# Designing a helical minibinder against the toxin ParE1/3/4

The site on the bacterial toxin ParE1/3/4 mixes exposed hydrophobic side chains with acidic and basic ones. A binder has to cover the greasy surface while accommodating the charges around it. Structures and outcomes here are computed, with every effect inferred by comparing predicted interfaces and none measured.

Target sequence: MIDKYKITIPSVVKQDIEEIILYYQKDRNDYARQVYDRLVFRIQTLETFPEKGRIVPELQKNNIIGIREVVESYWRIIYRIENDSVIILAVIDGRRNLDDILIRKLKRKFA

Starting binder: DEEERREASRQLEAIIAFLQSPSPETREAAREAYRTLERLARSSSDEELAEEIRNLLDILLILMSWRERRRRRRRRQ

This is the structural model for those sequences.
């Protein structure tokens, strides 16, 4: 039984968060700080009971590990549970075209 | 390993081609590319590259699941 999971935030996910914050800093610096604090807090709650996030039904057919999400406002925090760790996969704007965002992330990785 | 990075990049382009222009041909190429990337992540001694590929494959699973969800909704309507 695992009481507390280790949270892993890869550098590409840190870039996701930075892009979100920079977008708001142009016009609403106070709001940008609040968004940062809320995202970090929401991610930290995954240390306990990370299974609380919704399993994306379509992913269950292709990945037994299961990819899950929790939502903070319209930001979707995508993650998976691996042994005693929670690995954050992406932080994305749920209102935008997800295909374009994810393809851009893929191209950035190898461009 | 530079050869492995170029191989990974070629396979990724096949998958992006499918995502942007779906067809039976691009779907088959994308499936093969996915399998090749899986093998590369398992066999590579370059730990940084292997981790990058695993992250890429997780992102691809998310995209494919969302595309499948849209197709199922259209068929049910």
């Amino acid at each position: 039984m695992i009481d507390k999971y280790k949270i892993t935030i890869p550098s590409v996910v840190k870039q996701d968060i930075e892009e979100i914050i920079l977008y708001y800093q142009k016009d609403r610096n106070d709001y940008a700080r609040q968004v940062y604090d809320r995202l970090v807090f929401r991610i930290q709650t995954l240390e306990t009971f990370p299974e609380k996030g919704r399993i994306v039904p379509e992913l269950q057919k292709n990945n037994i590990i299961g990819i899950r999400e929790v939502v903070e406002s319209y930001w979707r925090i995508i993650y998976r549970i691996e042994n005693d760790s929670v690995i954050i996969l992406a932080v994305i704007d749920g209102r935008r075209n997800l295909d374009d965002i994810l393809i851009r992330k893929l191209k950035r990785k190898f461009a | 390993d530079e050869e492995e990075r170029r191989e990974a990049s070629r396979q990724l382009e096949a998958i992006i081609a499918f995502l942007q222009s779906p067809s039976p041909e691009t779907r088959e190429a994308a499936r093969e590319a996915y399998r090749t990337l899986e093998r590369l992540a398992r066999s590579s001694s370059d730990e940084e590259l292997a981790e990058e590929i695993r992250n890429l494959l997780d992102i691809l699973l998310i995209l494919m699941s969302w595309r499948e969800r849209r197709r199922r909704r259209r068929r049910r309507q």

The 77-residue binder meets the target mainly through helix 3, with help from helix 1. Each mutant is built on and compared with the reference, the best design so far.

## The middle of helix 3 and its neighbours

D58N/L60K/I62F alters helix 3, where D58 forms a salt bridge with target R80, L60 has no steady contact, and I62 packs on target I67 and I78. When introduced together, these edits are predicted to impair binding. No reliable pose emerges. The lost acid, the added lysine or the bulkier ring could each be responsible.

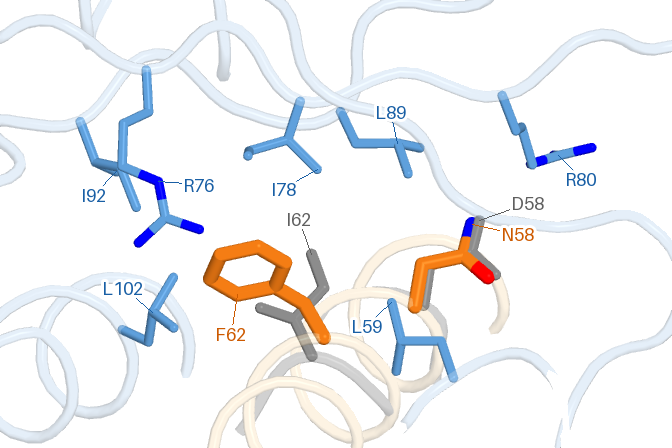
I62F and D58N laid onto the earlier pose near target I78, R80 and L89, with old side chains gray, new ones orange and target residues blue. In every panel, a dashed line is a polar contact in that particular model; the discussion ignores those that don't recur across predictions.

L63I/R67E changes a leucine lying against target D99 and L102, and an arginine paired with that same D99. Grafting the pair onto the reference loosens its predicted grip, and the pose becomes uncertain. A glutamate facing an aspartate may be repelled, though the branched isoleucine could also contribute.

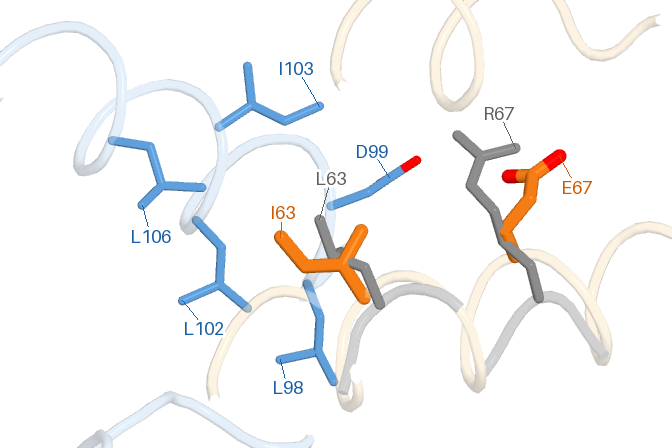
L63I and R67E beside target D99, L102 and I103.

I16F/R67Y puts rings in place of helix 1's I16, which rests on target K107, and of R67, the partner of target D99. Bearing these substitutions, the binder is expected to bind less strongly. The model cannot place it with confidence. Tyrosine cannot form the salt bridge, but crowding by F16 is also possible.

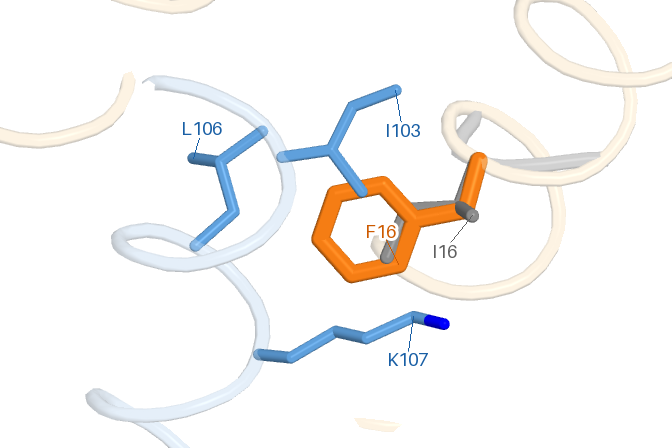
I16F laid onto the earlier pose near target I103, L106 and K107.

L49Y/L63F enlarges two helix 3 leucines, one touching target F110 and the other target D99 and L102. Under these edits, the modelled interface is about as strong as before. F63 reaches target I92, L98 and L102, while Y49 and binder A8 lose touch with target F110. Gains and losses may cancel, and the reference stays.

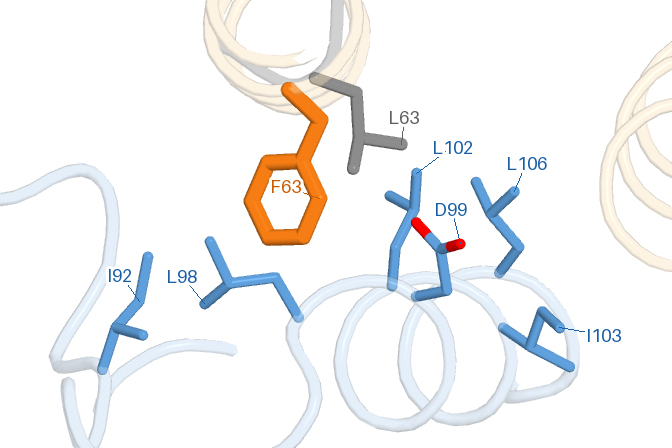
L63F among target I92, L98, D99 and L102.

## Helix 3, from the target's tail to its hydrophobic patch

E52R/N55H replaces E52, which lies against target K109, and N55, which has no steady partner. When introduced into the binder, the pair improves predicted binding and gives a new reference. R52 packs on target F110 and H55 on target V12. Both may help cover hydrophobic surface, although their contributions cannot be separated.

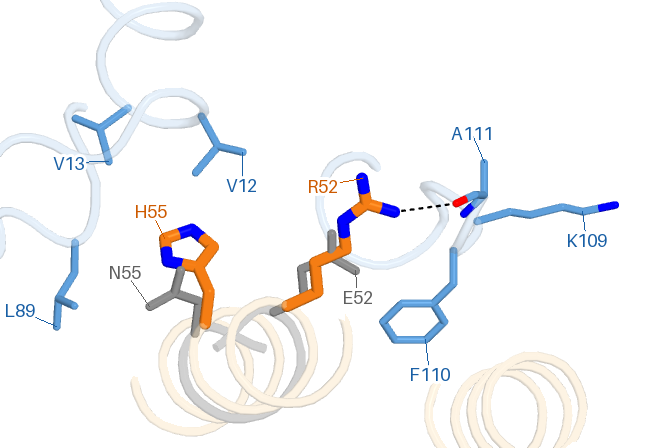
E52R and N55H near target V12, L89, K109 and F110.

I62T changes only the isoleucine that now sits against target I67, I78 and L89. Grafting it onto the reference greatly loosens the computed grip, leaving no trustworthy pose. Threonine keeps the branching but is smaller and carries a hydroxyl, which probably suits this hydrophobic patch poorly.

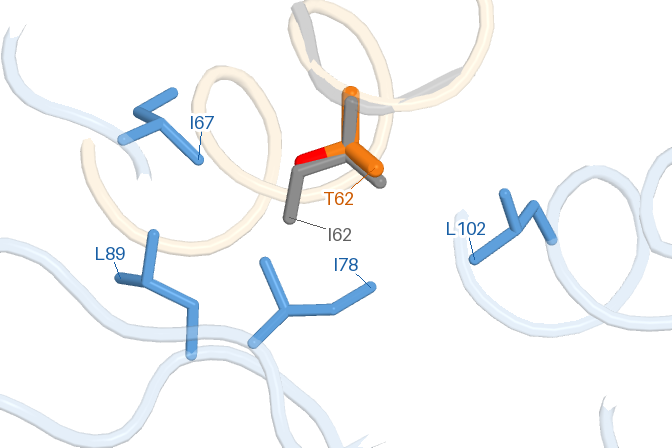
I62T laid onto the earlier pose among target I67, I78, L89 and L102.

I59W/S65H enlarges I59, packed on target L102 and L106, and S65, which only grazes target V56 and E58. Bearing both, the binder is predicted to bind far less strongly. Its placement is unresolved. Either ring might be too large for the space between helix 3 and the target.

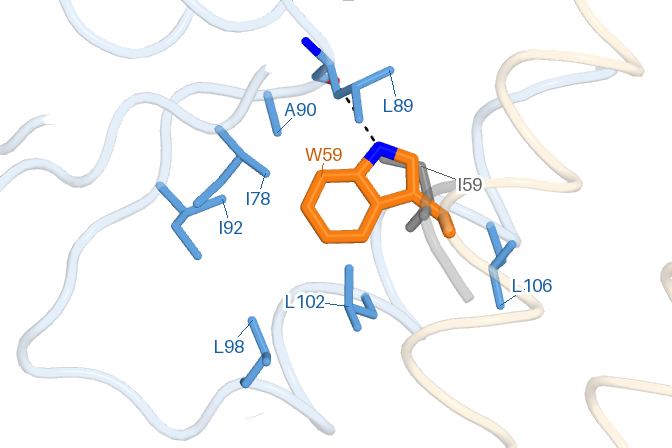
I59W near target L89, I92, L102 and L106.

Y34E/R67D puts acids at Y34 in helix 2, which brushes target I64, and at R67, salt-bridged to target D99. Under these edits, the predicted interface weakens. Neither acid finds a steady partner, and binder I62 slips off target I78 and L89. Losing the salt bridge may unsettle the nearby packing, though Y34E could share the blame.

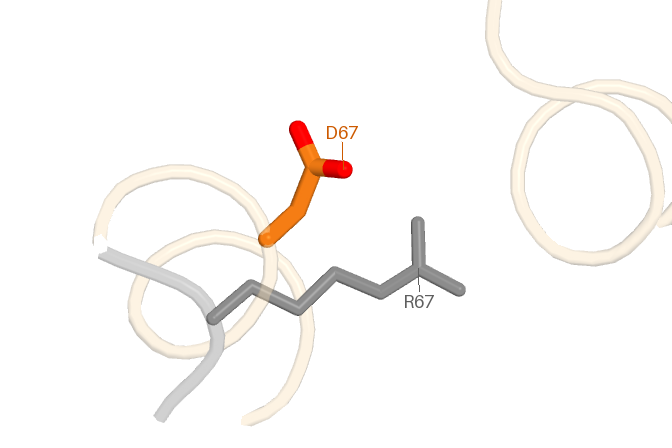
R67D, with the old binder laid onto the new pose and no target residue close enough to draw.

## Position 65 and the core beside it

S65A removes the hydroxyl from the serine that skims target V56 and E58. When introduced alone, it improves modelled binding and is carried forward. A65 packs on target L59. A methyl group probably suits that leucine better than a hydroxyl does, and alanine also favors helix formation.

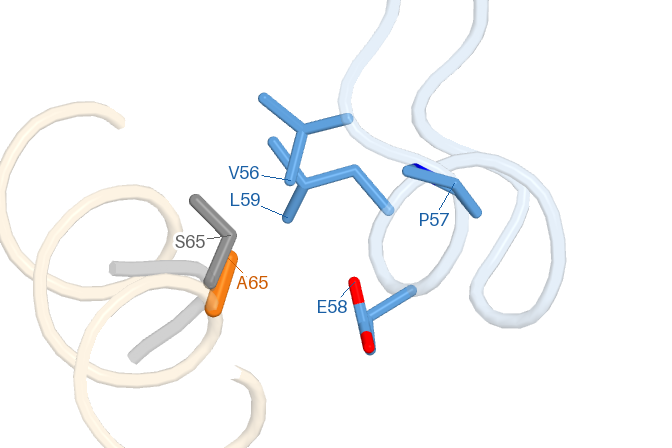
S65A beside target V56, P57, E58 and L59.

A65I enlarges the alanine now resting on target L59. Grafting it onto the reference loosens the predicted grip. I65 touches target V56 and I67 as well as L59, so broader contact is no guarantee of a better fit. The branched side chain may crowd the site or strain the helix.

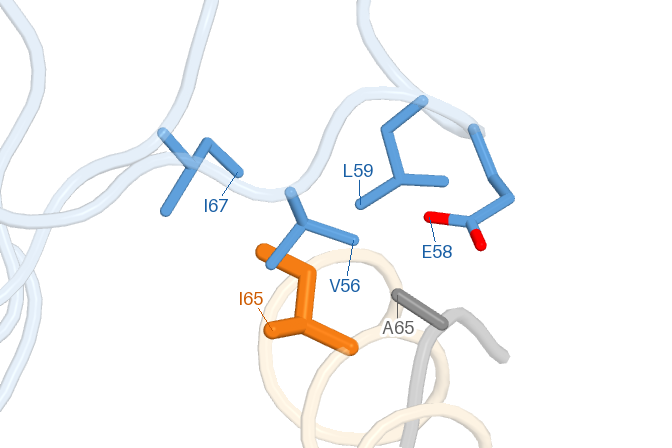
A65I near target V56, E58, L59 and I67.

L63N/R67H changes L63, against target D99 and L102, and R67, still paired with target D99. Bearing these substitutions, the binder is expected to bind much less strongly. No dependable pose is found. Asparagine brings a polar group to a hydrophobic contact and histidine is short and mostly neutral, so both could hurt.

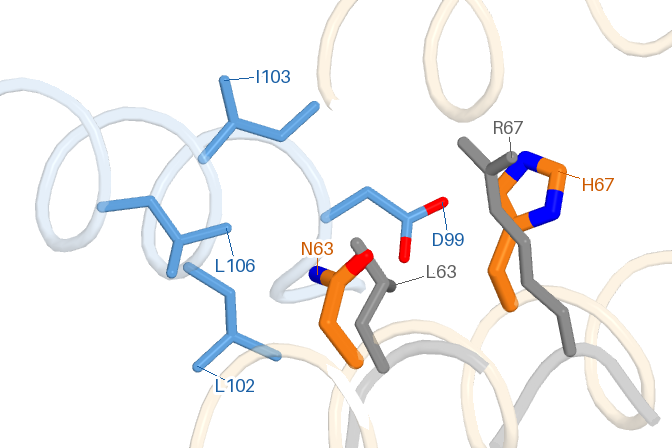
L63N and R67H near target D99, L102, I103 and L106.

## Helix 1 together with helix 3

S9E/I62L alters S9 in helix 1, just in reach of target F110, and I62, now only loosely touching target I67, I78, L89 and L102. Under this pair, the computed interface strengthens, and the mutant becomes the reference. E9 packs on target F110, and L62 on target L59, I78 and L102. Leucine may fill the patch better while staying hydrophobic, but the longer E9 could also account for the gain.

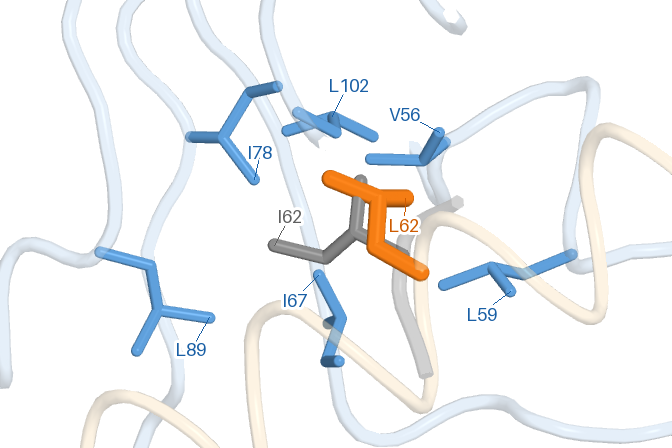
I62L among target L59, I67, I78 and L102.

Q20G/H55R/L63I changes Q20, which grazes target K107, and L63, on target D99 and L102. It also replaces H55, which now packs on target L89 and hydrogen-bonds to its backbone. When introduced together, the edits severely impair predicted binding. G20 has no steady contact, I63 shifts toward target I103 and L106, and R55 loses the hydrogen bond and approaches the like-charged target K109. That repulsion is a plausible cause, as is a glycine destabilizing helix 1.

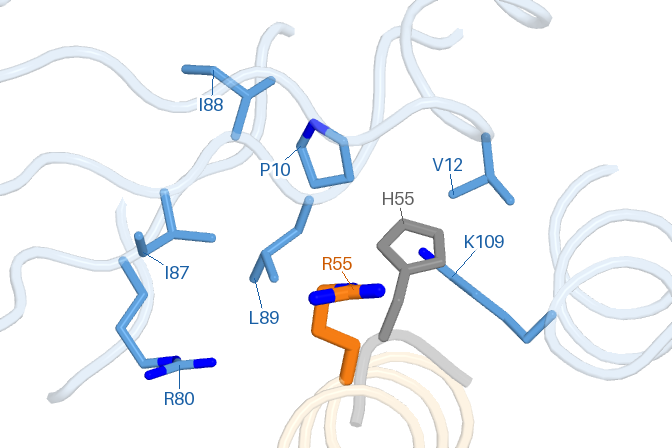
H55R near target P10, L89 and K109.

L19I/W66F changes L19 in helix 1, marginally in contact with target L106, and W66 in helix 3, which lies on target E58, L98 and D99. Grafting both onto the reference loosens its modelled grip. I19 packs on target I103, and F66 on target E58, R76, L98 and L102. These contacts do not explain the decline.

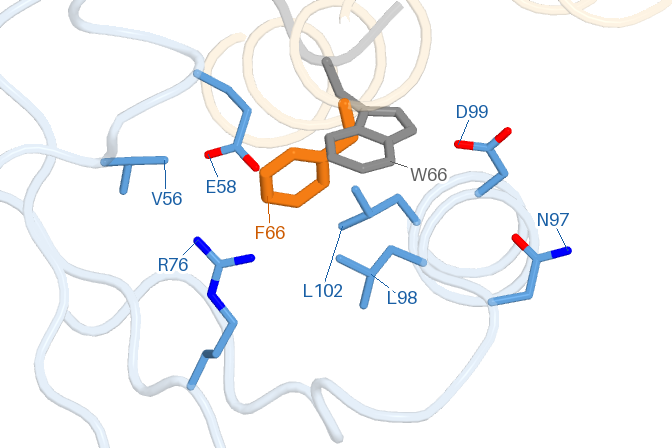
W66F near target E58, R76, L98 and L102.

W66F alone shrinks that same tryptophan on target E58, L98 and D99. Bearing this substitution, the binder is predicted to bind far less strongly. F66 keeps target E58 and L98 but not D99, and binder L60 leaves target L106. The larger indole probably covers this surface better. Since the previous mutant loses less, L19I may partly compensate there.

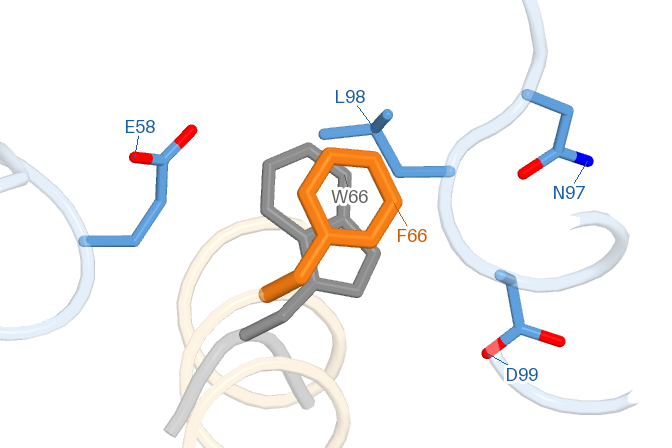
W66F beside target E58, N97, L98 and D99.

## Around the target's C-terminal residues

R5F/E68Q replaces R5 in helix 1, packed on target F110, and E68 in helix 3, which has no steady contact. Under these edits, the computed interface is essentially unchanged, and neither is kept. F5 also packs on target F110, while Q68 just brushes target N62. The ring may simply do what arginine's long side chain already does.

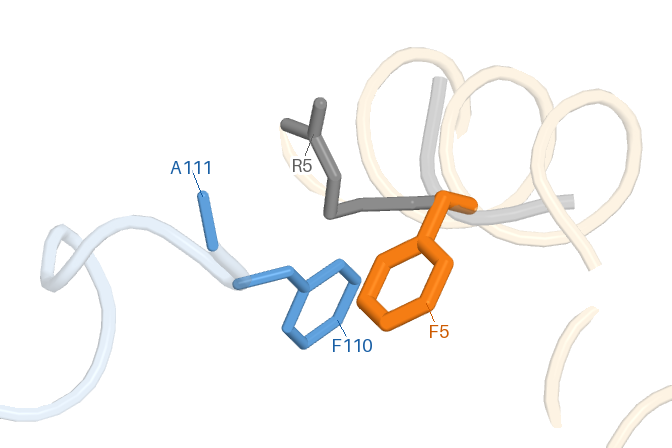
R5F next to target F110 and A111.

R52T shortens the arginine that packs on target F110 and now hydrogen-bonds to the backbone of target K109. When introduced into the reference, it impairs predicted binding. T52 touches target K109 but keeps neither interaction, and binder I53 also loses target F110. Arginine's reach and hydrogen-bond donors appear useful for holding the target's tail.

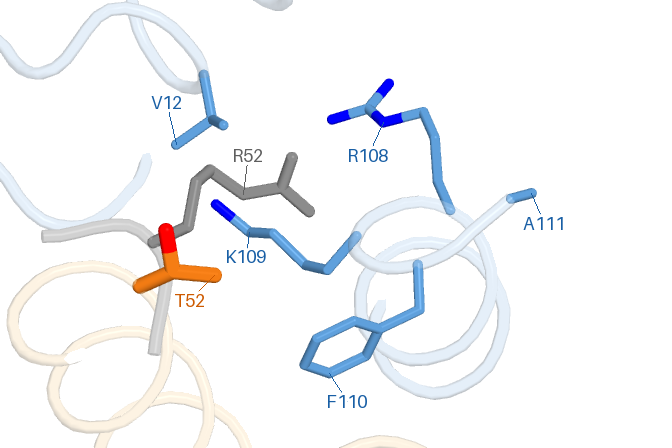
R52T near target V12, R108, K109 and F110.

E13D/R35A/E51R changes one residue in each of helices 1, 2 and 3, none with a steady target contact. Grafting the set onto the reference greatly improves its predicted grip, and all are carried forward. D13 forms a salt bridge with target K109, and binder E9, L12 and L56 now pack on that lysine too. The shorter acid may hold it in place. A35 and R51 still have no steady partner, but indirect effects from them cannot be excluded.

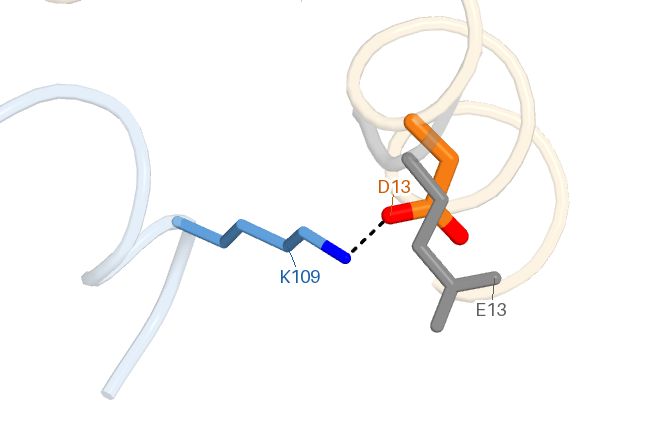
E13D and target K109.

Q20K/I59L/R67K changes Q20, at the edge of target K107, I59, packed on target L102, K105 and L106, and R67, salt-bridged to target D99. Bearing these substitutions, the binder is expected to bind far less strongly. K20 sits near the like-charged target K107, and L59 retains only target K105. K67 touches target D99 without a salt bridge, although binder R70 forms one. Repulsion, thinner packing and the altered pairing could all contribute.

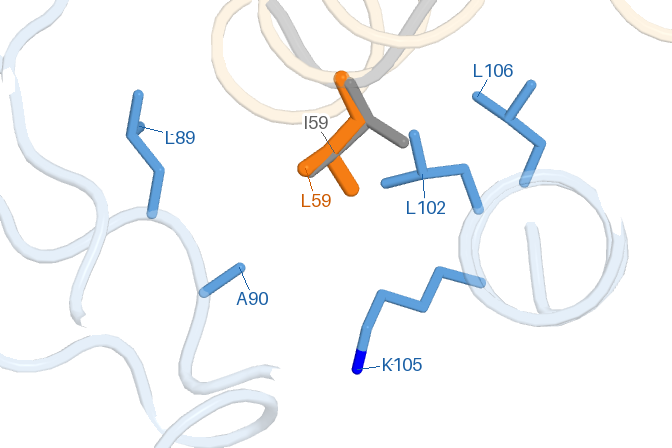
I59L near target L102, K105 and L106.

## What the interface asks of a binder

The best design carries S9E/E13D/R35A/E51R/E52R/N55H/I62L/S65A. It has a confidently modelled interface and is predicted to bind far better than the starting binder.

Final binder: DEEERREAERQLDAIIAFLQSPSPETREAAREAYATLERLARSSSDEELARRIRHLLDILLLLMAWRERRRRRRRRQ

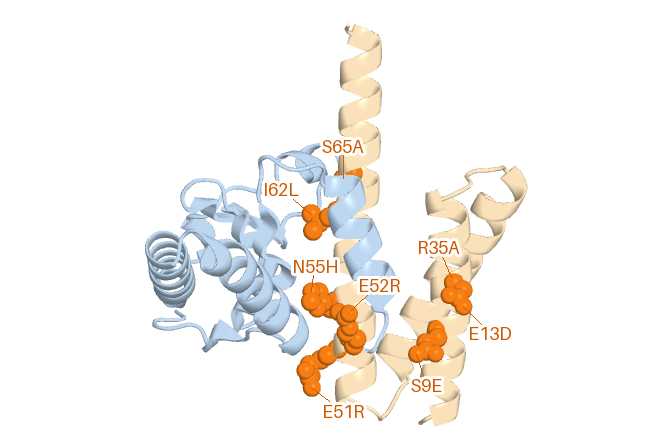
The final complex, with the target pale blue, the binder pale orange and side chains that differ from the start shown as orange spheres.

The predictions favor a closely fitted hydrophobic face on helix 3. Binder I59 and L63 cover target L102, L62 meets target V56, L59 and I78, and W66 lies over target L98. Single edits support a hydrophobic residue at 62, tryptophan over phenylalanine at 66, and alanine over serine or isoleucine at 65.

At the target's tail, the models favor R52 for its backbone hydrogen bond, with helix 1 and binder L49, I53 and L56 gathered around target F110. The favored design also pairs binder D13 with target K109, D58 with target R80 and R67 with target D99, while H55 bonds to the backbone of target L89. Every mutant that replaces R67 fares worse, but these polar positions are only tested alongside other edits.

The predictions argue against polar side chains in the hydrophobic core and extra bulk at 65. More tentatively, they disfavor replacing I59, putting an acid opposite target D99, or placing positive charges at binder positions 20 and 55, close to the target's lysines.